# Nanobody mutations against a lophotrochozoan CUT domain-containing protein

Target, a CUT domain-containing protein from Lophotrochozoa: QQHLEAHLNISTEELVKRVREFLGRFSISQRLFGEKVLGLSQGSVSDLLARPKPWCVLTQKGREPFARMKMFLEDQDG

Starting nanobody, numbered sequentially along the chain: QVQLVESGGGMVQPGGSLRLSCAASGFIFILFTMSWVRRAPGKGPEWVSTIRLRPSNVNYADSVKGRFTISRDNAKNTLYLQMNSLKPEDTALYYCAASLKVDGEYHWGQGTQVTVSS

The predicted pose of the binder on its target:
């Protein structure tokens, strides 16, 4: 578990931190961001942003919202 | 339905200025990266400029740096391109484009013609 996280070089906690900061800075609602960017309902996006699981314990489907967060943030950095 | 409507094109002499606008509707404008792309006669599309959510996060093609300024008004769902010191080589059909890369969503307008000649 810990071994896979170190190998994959992905931090779900850091992704969520950056997303929360972005949404707050630009006053973007979690609902709109979740629905449009993550493909999640408001309840699901709220839970995911509050308590992200480590990448290594996620299923392929569970990883998708975090991959989408990463893609969104990278597009903003470009 | 998604719409991007460009305006502000026209004829102008070399050294002149024009300001293009792009009115957007039918999508969540603030989440999209916005760009200007131009197509000169007989040429393929050429990227001009891109702006992200932050106004300071802007990029320009080398051919227009220092002369063109991109901006956006998220409250009005409008993208702008201020074009100064225009040259004949800036003559082209200018398109507004919107992208949300994570979703694979891309939209284009119909374009507005800019003609720079004596």

All structures and changes in binding described here were predicted by computation, and none was measured.

## 1. R52T

Binder Arg52, in CDR2, hydrogen-bonded to the backbone of target Asp75 and lay against Gln76 and Gly78. Replacing it with threonine was predicted to be deleterious, so the starting design remained the baseline. The mutant could not be placed reliably, but threonine was probably too short to cover the same surface.

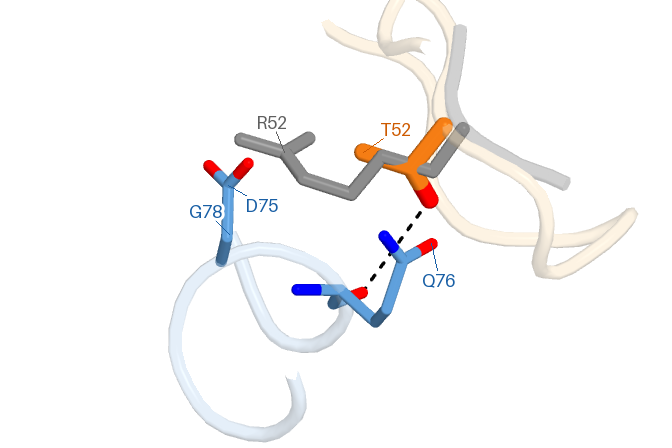
R52T beside target Asp75, Gln76 and Gly78, with the old side chain gray, the new one orange and target residues blue. Dashes in these pictures mark polar contacts in a single prediction; the text goes by what most predictions agree on, which may be fewer bonds.

## 2. T33P/S99D/D103V

In CDR1, Thr33 grazed target Asp75 and Gln76. In CDR3, Ser99 had no consistent partner, while Asp103 formed a salt bridge with target Lys36. The mutant was a far poorer predicted binder. Its binding geometry was uncertain; proline may have distorted CDR1, but no mutation could be singled out.

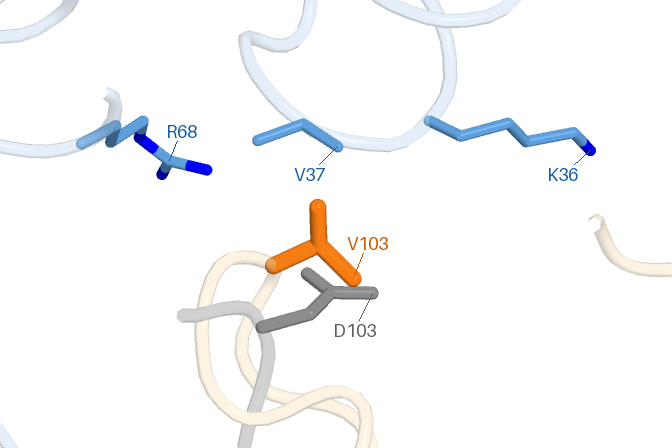
D103V with target Lys36, Val37 and Arg68.

## 3. F32D/T33H

Binder Phe32 rested against target Lys36, and neighboring Thr33 only brushed the target. Mutating both was predicted to be strongly deleterious. No dependable complex emerged, though losing the aromatic ring could have removed support for both the lysine and CDR1 itself.

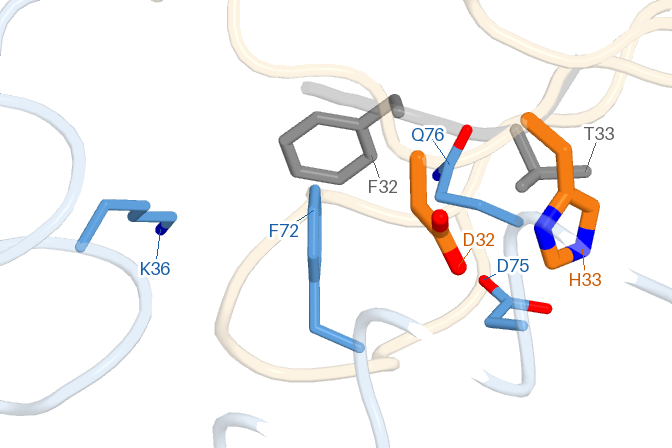
F32D/T33H overlaid on the baseline pose, with target Lys36, Phe72, Asp75 and Gln76.

## 4. D103T

Binder Asp103, salt-bridged to target Lys36, became a neutral threonine. This gave a better predicted binder, which became the baseline. Thr103 made only glancing contact with target Lys36 and Arg68, so new contacts did not explain the gain. The bridge may have been dispensable because binder Glu105 also paired with that lysine.

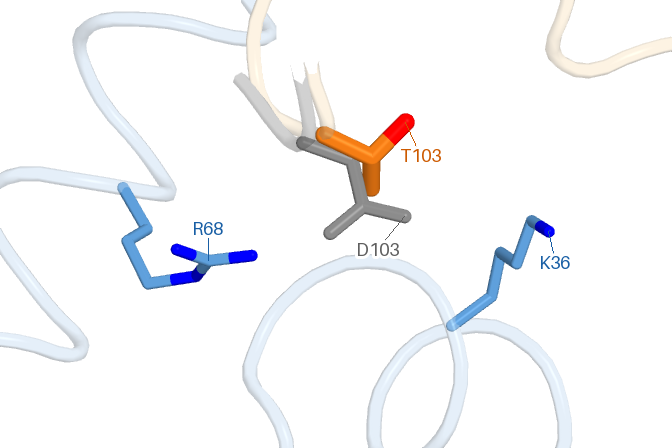
D103T with target Lys36 and Arg68.

## 5. L31V/V102I/E105K

Binder Leu31, in CDR1, touched target Ile28, Lys36 and Phe72. In CDR3, Val102 met target Val37, Arg68 and Met71, and Glu105 paired with target Lys36. Together the mutations were predicted to be highly deleterious. The pose was unresolved. Reversing the charge beside a lysine plausibly caused repulsion, although either hydrophobic swap could also have contributed.

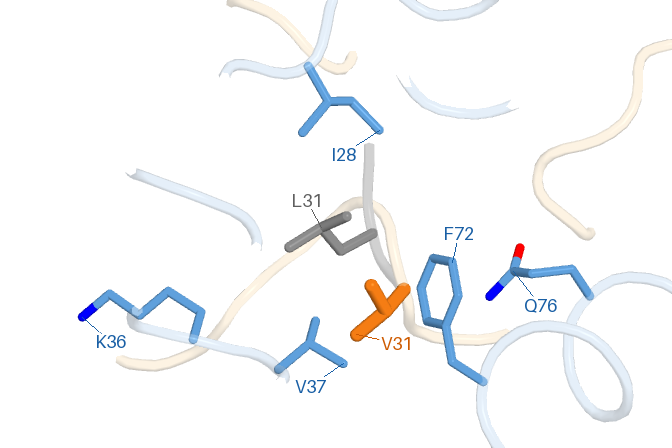
L31V with target Ile28, Lys36, Val37, Phe72 and Gln76.

## 6. I28A/L53I

Binder Ile28, in CDR1, leaned on target Lys36. Binder Leu53, in CDR2, contacted target Phe22 and Phe26 and made a backbone hydrogen bond to Gln76. The pair was predicted to be beneficial and joined D103T in the baseline.

Ala28 now touched target Leu32. Ile53 kept leucine's contacts and added packing against target Ile28, Phe72 and Gln76. Binder Leu31 gained target Leu32 and Val37, while binder Phe32 and Leu100 left target Lys36, and binder Lys101 lost a backbone hydrogen bond to target Asp75. Fuller hydrophobic packing may have outweighed these losses, though neither mutation was tested alone.

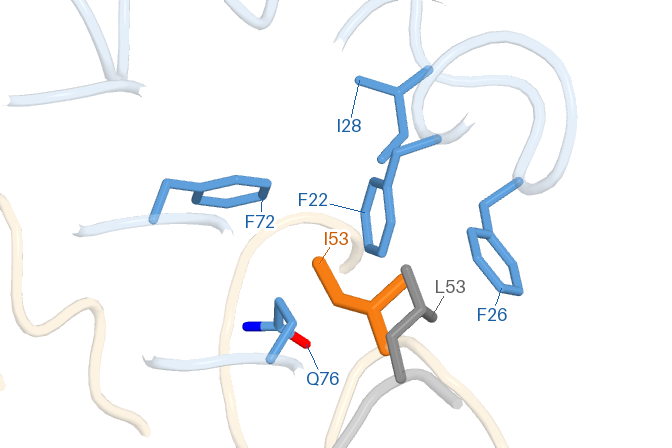
L53I with target Phe22, Phe26, Ile28, Phe72 and Gln76.

## 7. L31F

Binder Leu31 now sat among target Ile28, Leu32, Lys36, Val37 and Phe72. Phenylalanine here made a poorer predicted binder. The ring kept those neighbors and reached target Phe33, but binder Ala28 shifted from target Leu32 to Lys36, and binder Lys101 and Val102 lost target Asp75 and Val37, respectively. The extra bulk seemed to displace other parts of the interface.

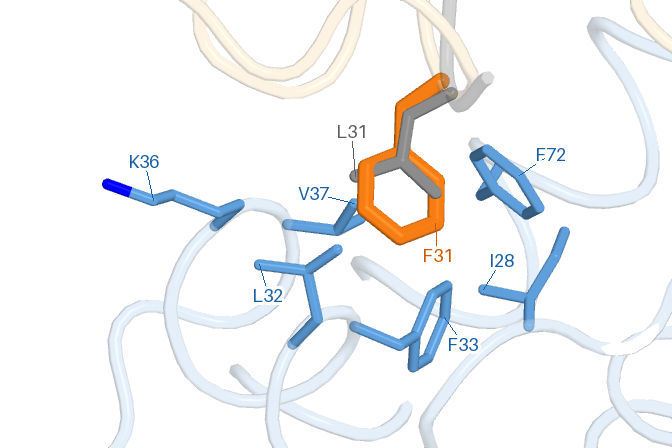
L31F with target Ile28, Leu32, Phe33, Lys36, Val37 and Phe72.

## 8. I30Y

Binder Ile30, in CDR1, lay against target Ile28. Tyrosine in its place was predicted to be strongly deleterious. It retained that contact and added target Leu32, which binder Leu31 lost. Binder Arg54 also moved away from the like-charged target Arg25. Any relief from repulsion was apparently outweighed, perhaps because the ring disturbed the seating of Leu31.

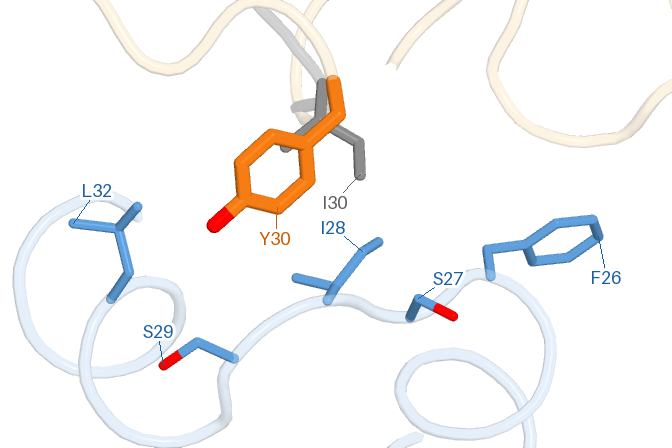
I30Y with target Phe26, Ser27, Ile28, Ser29 and Leu32.

## 9. V102I

This mutation added one carbon to binder Val102, which nestled against target Val37, Arg68 and Met71. The result was a much poorer predicted binder. Ile102 had the same partners, but binder Leu100 lost target Phe72 and binder Lys101 lost target Asp75. The site probably had little spare room, so a larger residue lifted the adjoining stretch of CDR3.

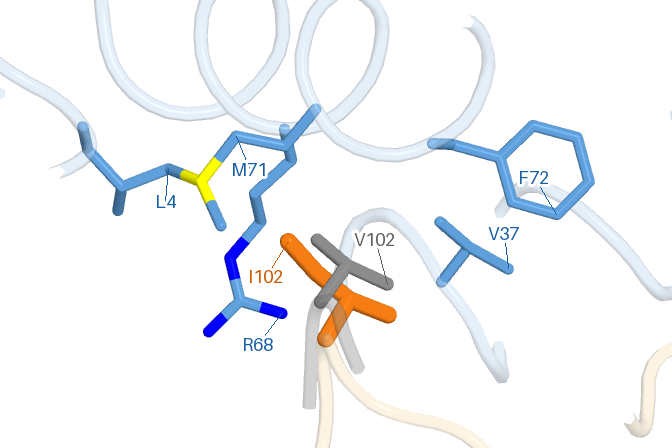
V102I with target Leu4, Val37, Arg68, Met71 and Phe72.

## 10. I53L/L100N/K101R

Binder Ile53 covered target Phe22, Phe26, Ile28, Phe72 and Gln76, while binder Leu100 and Lys101 touched target Phe72 and Asp75, respectively. The combination was predicted to be markedly deleterious.

Leu53 lost target Ile28 and Phe72, Asn100 merely skimmed target Lys36, and Arg101 stayed on target Asp75. Reduced hydrophobic coverage was a likely cause. It was not offset by binder Val102 reaching target Phe72, or by new hydrogen bonds from binder Thr33 and Asn57 to target Asp75 and the Asp77 backbone.

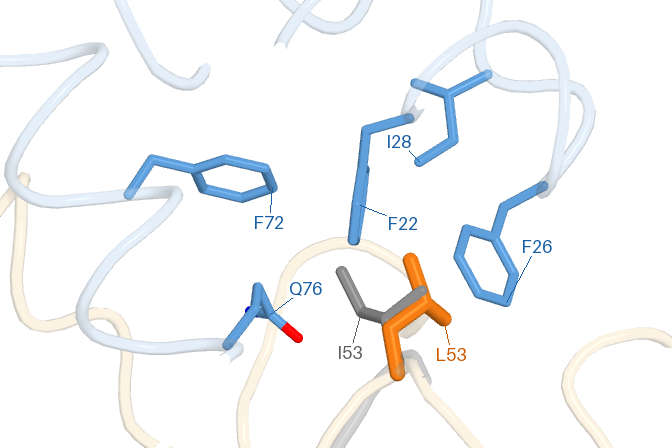
I53L with target Phe22, Phe26, Ile28, Phe72 and Gln76.

## 11. I30N/L31I/N57M

Binder Ile30 and Leu31 covered the patch around target Ile28, and CDR2's Asn57 hydrogen-bonded to the backbone of target Gln76. Changing all three produced a far poorer predicted binder.

Asn30 scarcely reached the target, Ile31 lost target Val37 and Phe72, and Met57 traded the hydrogen bond for packing against target Asp77. Any of these could have been costly, despite a new hydrogen bond between binder Thr33 and target Asp75.

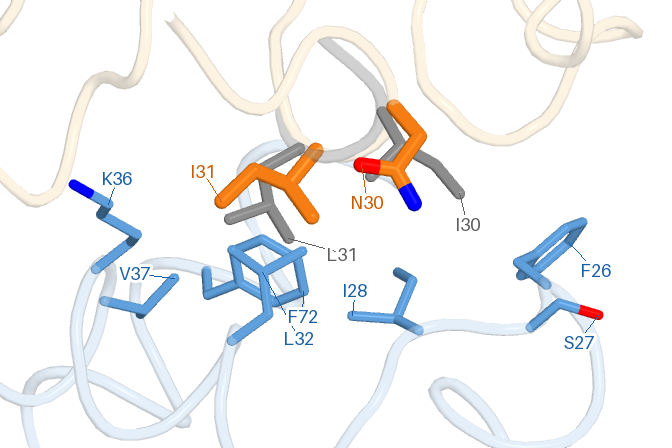
I30N/L31I with target Phe26, Ser27, Ile28, Leu32, Lys36, Val37 and Phe72.

## 12. L31D/N57R

Charged residues replaced binder Leu31, in its largely nonpolar site, and Asn57, the backbone partner of target Gln76. They were predicted to be severely deleterious. No trustworthy pose was obtained. Burying aspartate among hydrophobic groups would be expensive, although arginine's share remained unknown.

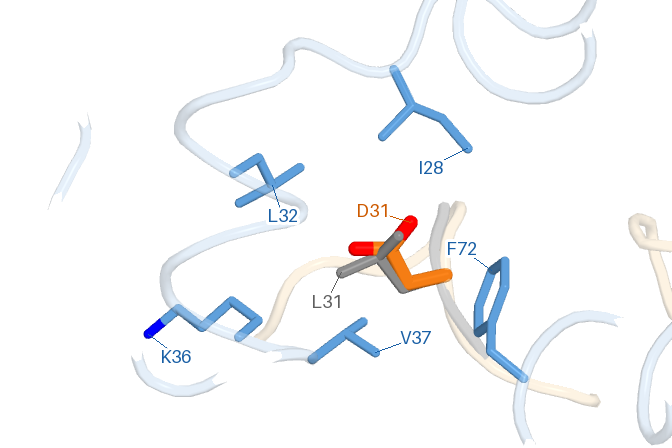
L31D overlaid on the baseline pose, with target Ile28, Leu32, Lys36, Val37 and Phe72.

## 13. L31F/K101N

Binder Leu31 occupied the site around target Val37 and Phe72, and binder Lys101 lay along target Asp75. This mutant was a much poorer predicted binder than the baseline. Phe31 again reached target Phe33, binder Ala28 again moved from target Leu32 to Lys36, and Asn101 still touched target Asp75. The larger penalty than with L31F alone suggested that lysine's charge or length helped beside the aspartate.

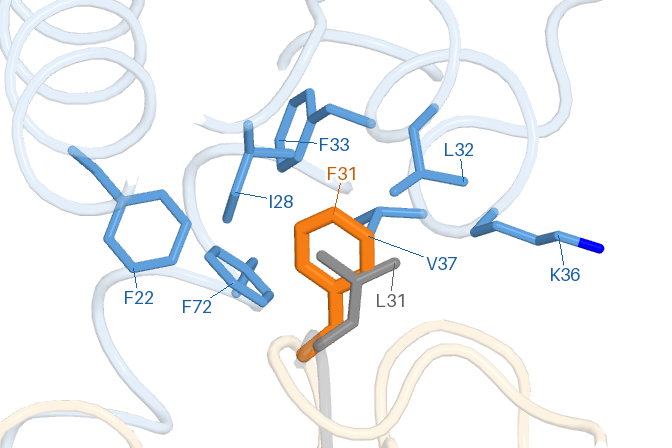
L31F with target Phe22, Ile28, Leu32, Phe33, Lys36, Val37 and Phe72.

## 14. T33A/N57S

Binder Thr33 lightly touched target Asp75 and Gln76, and binder Asn57 bonded to the latter's backbone. Shrinking both was predicted to be deleterious. Ala33 made no persistent contact, while Ser57 preserved the hydrogen bond, so the contacts offered little explanation.

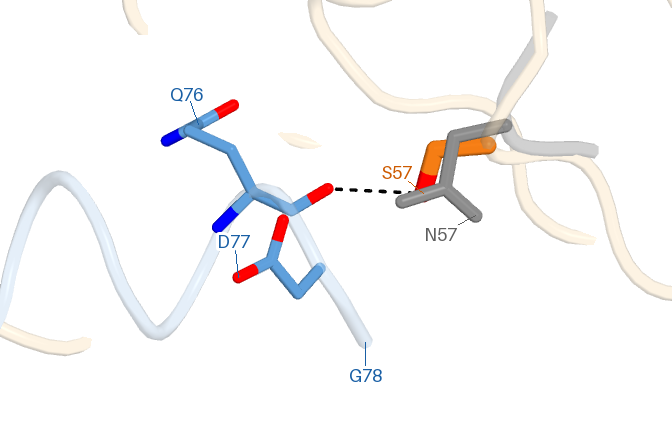
N57S with target Gln76, Asp77 and Gly78.

## 15. R52Y/I53V/R54N

Binder Arg52 engaged target Asp75, Gln76 and Gly78, and binder Ile53 covered the aromatic patch around target Phe22. Binder Arg54 touched target Phe26 and formed a salt bridge with Asp77, but lay near target Arg25. The mutant was a better predicted binder and became the baseline.

Tyr52 kept target Gln76 and Gly78 but lost the hydrogen bond to Asp75. Val53 retained target Phe22 and Gln76, including the backbone bond, and Asn54 kept only target Phe26. Since contacts diminished, the benefit may have come from relieving repulsion with target Arg25 or from tyrosine's flatter, stiffer surface; the contributions were not separated.

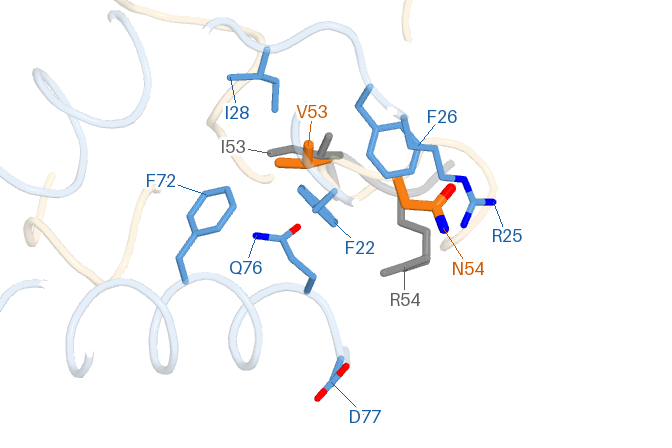
I53V/R54N with target Phe22, Arg25, Phe26, Ile28, Phe72, Gln76 and Asp77.

## 16. Y52A/V53A/N54R

Binder Tyr52, Val53 and Asn54 together spanned target Phe22, Phe26, Gln76 and Gly78. Their replacement was predicted to be strongly deleterious. Ala52 hardly met the target, and Ala53 kept only its backbone hydrogen bond. Arg54 contacted target Phe22, Phe26 and Gln76, with a backbone bond to Gln76 and a salt bridge to Asp77, yet apparently could not compensate for the shortened side chains.

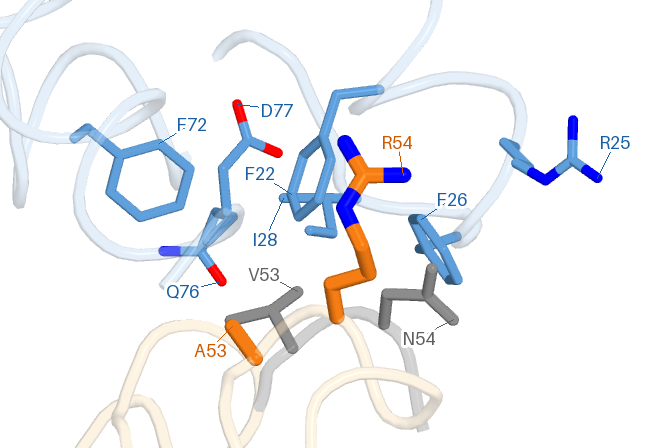
V53A/N54R with target Phe22, Arg25, Phe26, Ile28, Phe72, Gln76 and Asp77.

## 17. Y52I/N54H

Binder Tyr52 lay across target Gln76 and Gly78, and binder Asn54 against target Phe26. Mutating the pair yielded a far poorer predicted binder. Ile52 lost target Gly78, while His54 kept target Phe26 and hydrogen-bonded to Arg25. Target Phe26 also gained binder Val53 but lost binder Pro55. Insufficient reach at position 52 would fit the threonine and alanine mutants too, though histidine may have contributed.

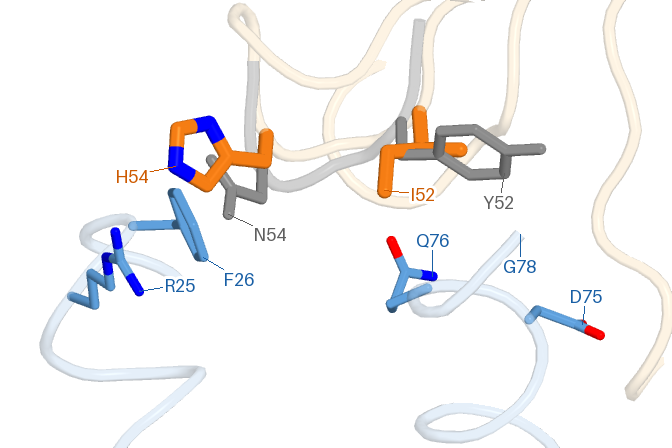
Y52I/N54H with target Arg25, Phe26, Asp75, Gln76 and Gly78.

## The resulting design and what the predictions favored

Mutant 15 was the best overall, carrying I28A/R52Y/L53V/R54N/D103T. It was a far better predicted binder than the start, with a confidently modelled interface.

Final sequence: QVQLVESGGGMVQPGGSLRLSCAASGFAFILFTMSWVRRAPGKGPEWVSTIYVNPSNVNYADSVKGRFTISRDNAKNTLYLQMNSLKPEDTALYYCAASLKVTGEYHWGQGTQVTVSS

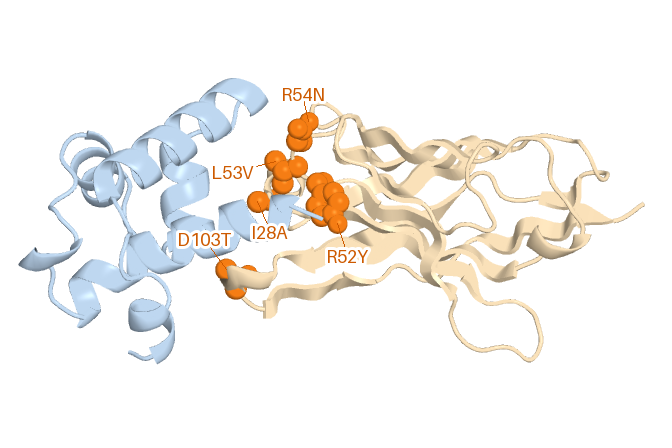
The final complex, with the target pale blue, the binder pale orange and side chains that differ from the start as orange spheres.

The predictions favored closely sized hydrophobic side chains against the target's helices. Binder Leu31 suited the site formed by target Ile28, Leu32, Lys36, Val37 and Phe72, flanked by binder Ala28 and Ile30. In CDR3, they favored Leu100 on target Phe72, Lys101 beside target Asp75, and the compact Val102 against target Val37, Arg68 and Met71. Threonine was preferred to a salt-bridging aspartate at binder position 103.

In CDR2, the favored combination placed a large residue at 52 over target Gln76 and Gly78, a β-branched hydrophobic residue at 53 against target Phe22, and a neutral asparagine at 54 on target Phe26. It preserved the hydrogen bonds from binder positions 53 and 57 to target Gln76.

The clearest things to avoid were extra bulk at binder positions 30, 31 and 102, and a short side chain at 52. Combined mutants also argued, less directly, against polar replacements at 30, 31, 32 and 100, alanine at 53, and a positive charge at 105 beside target Lys36.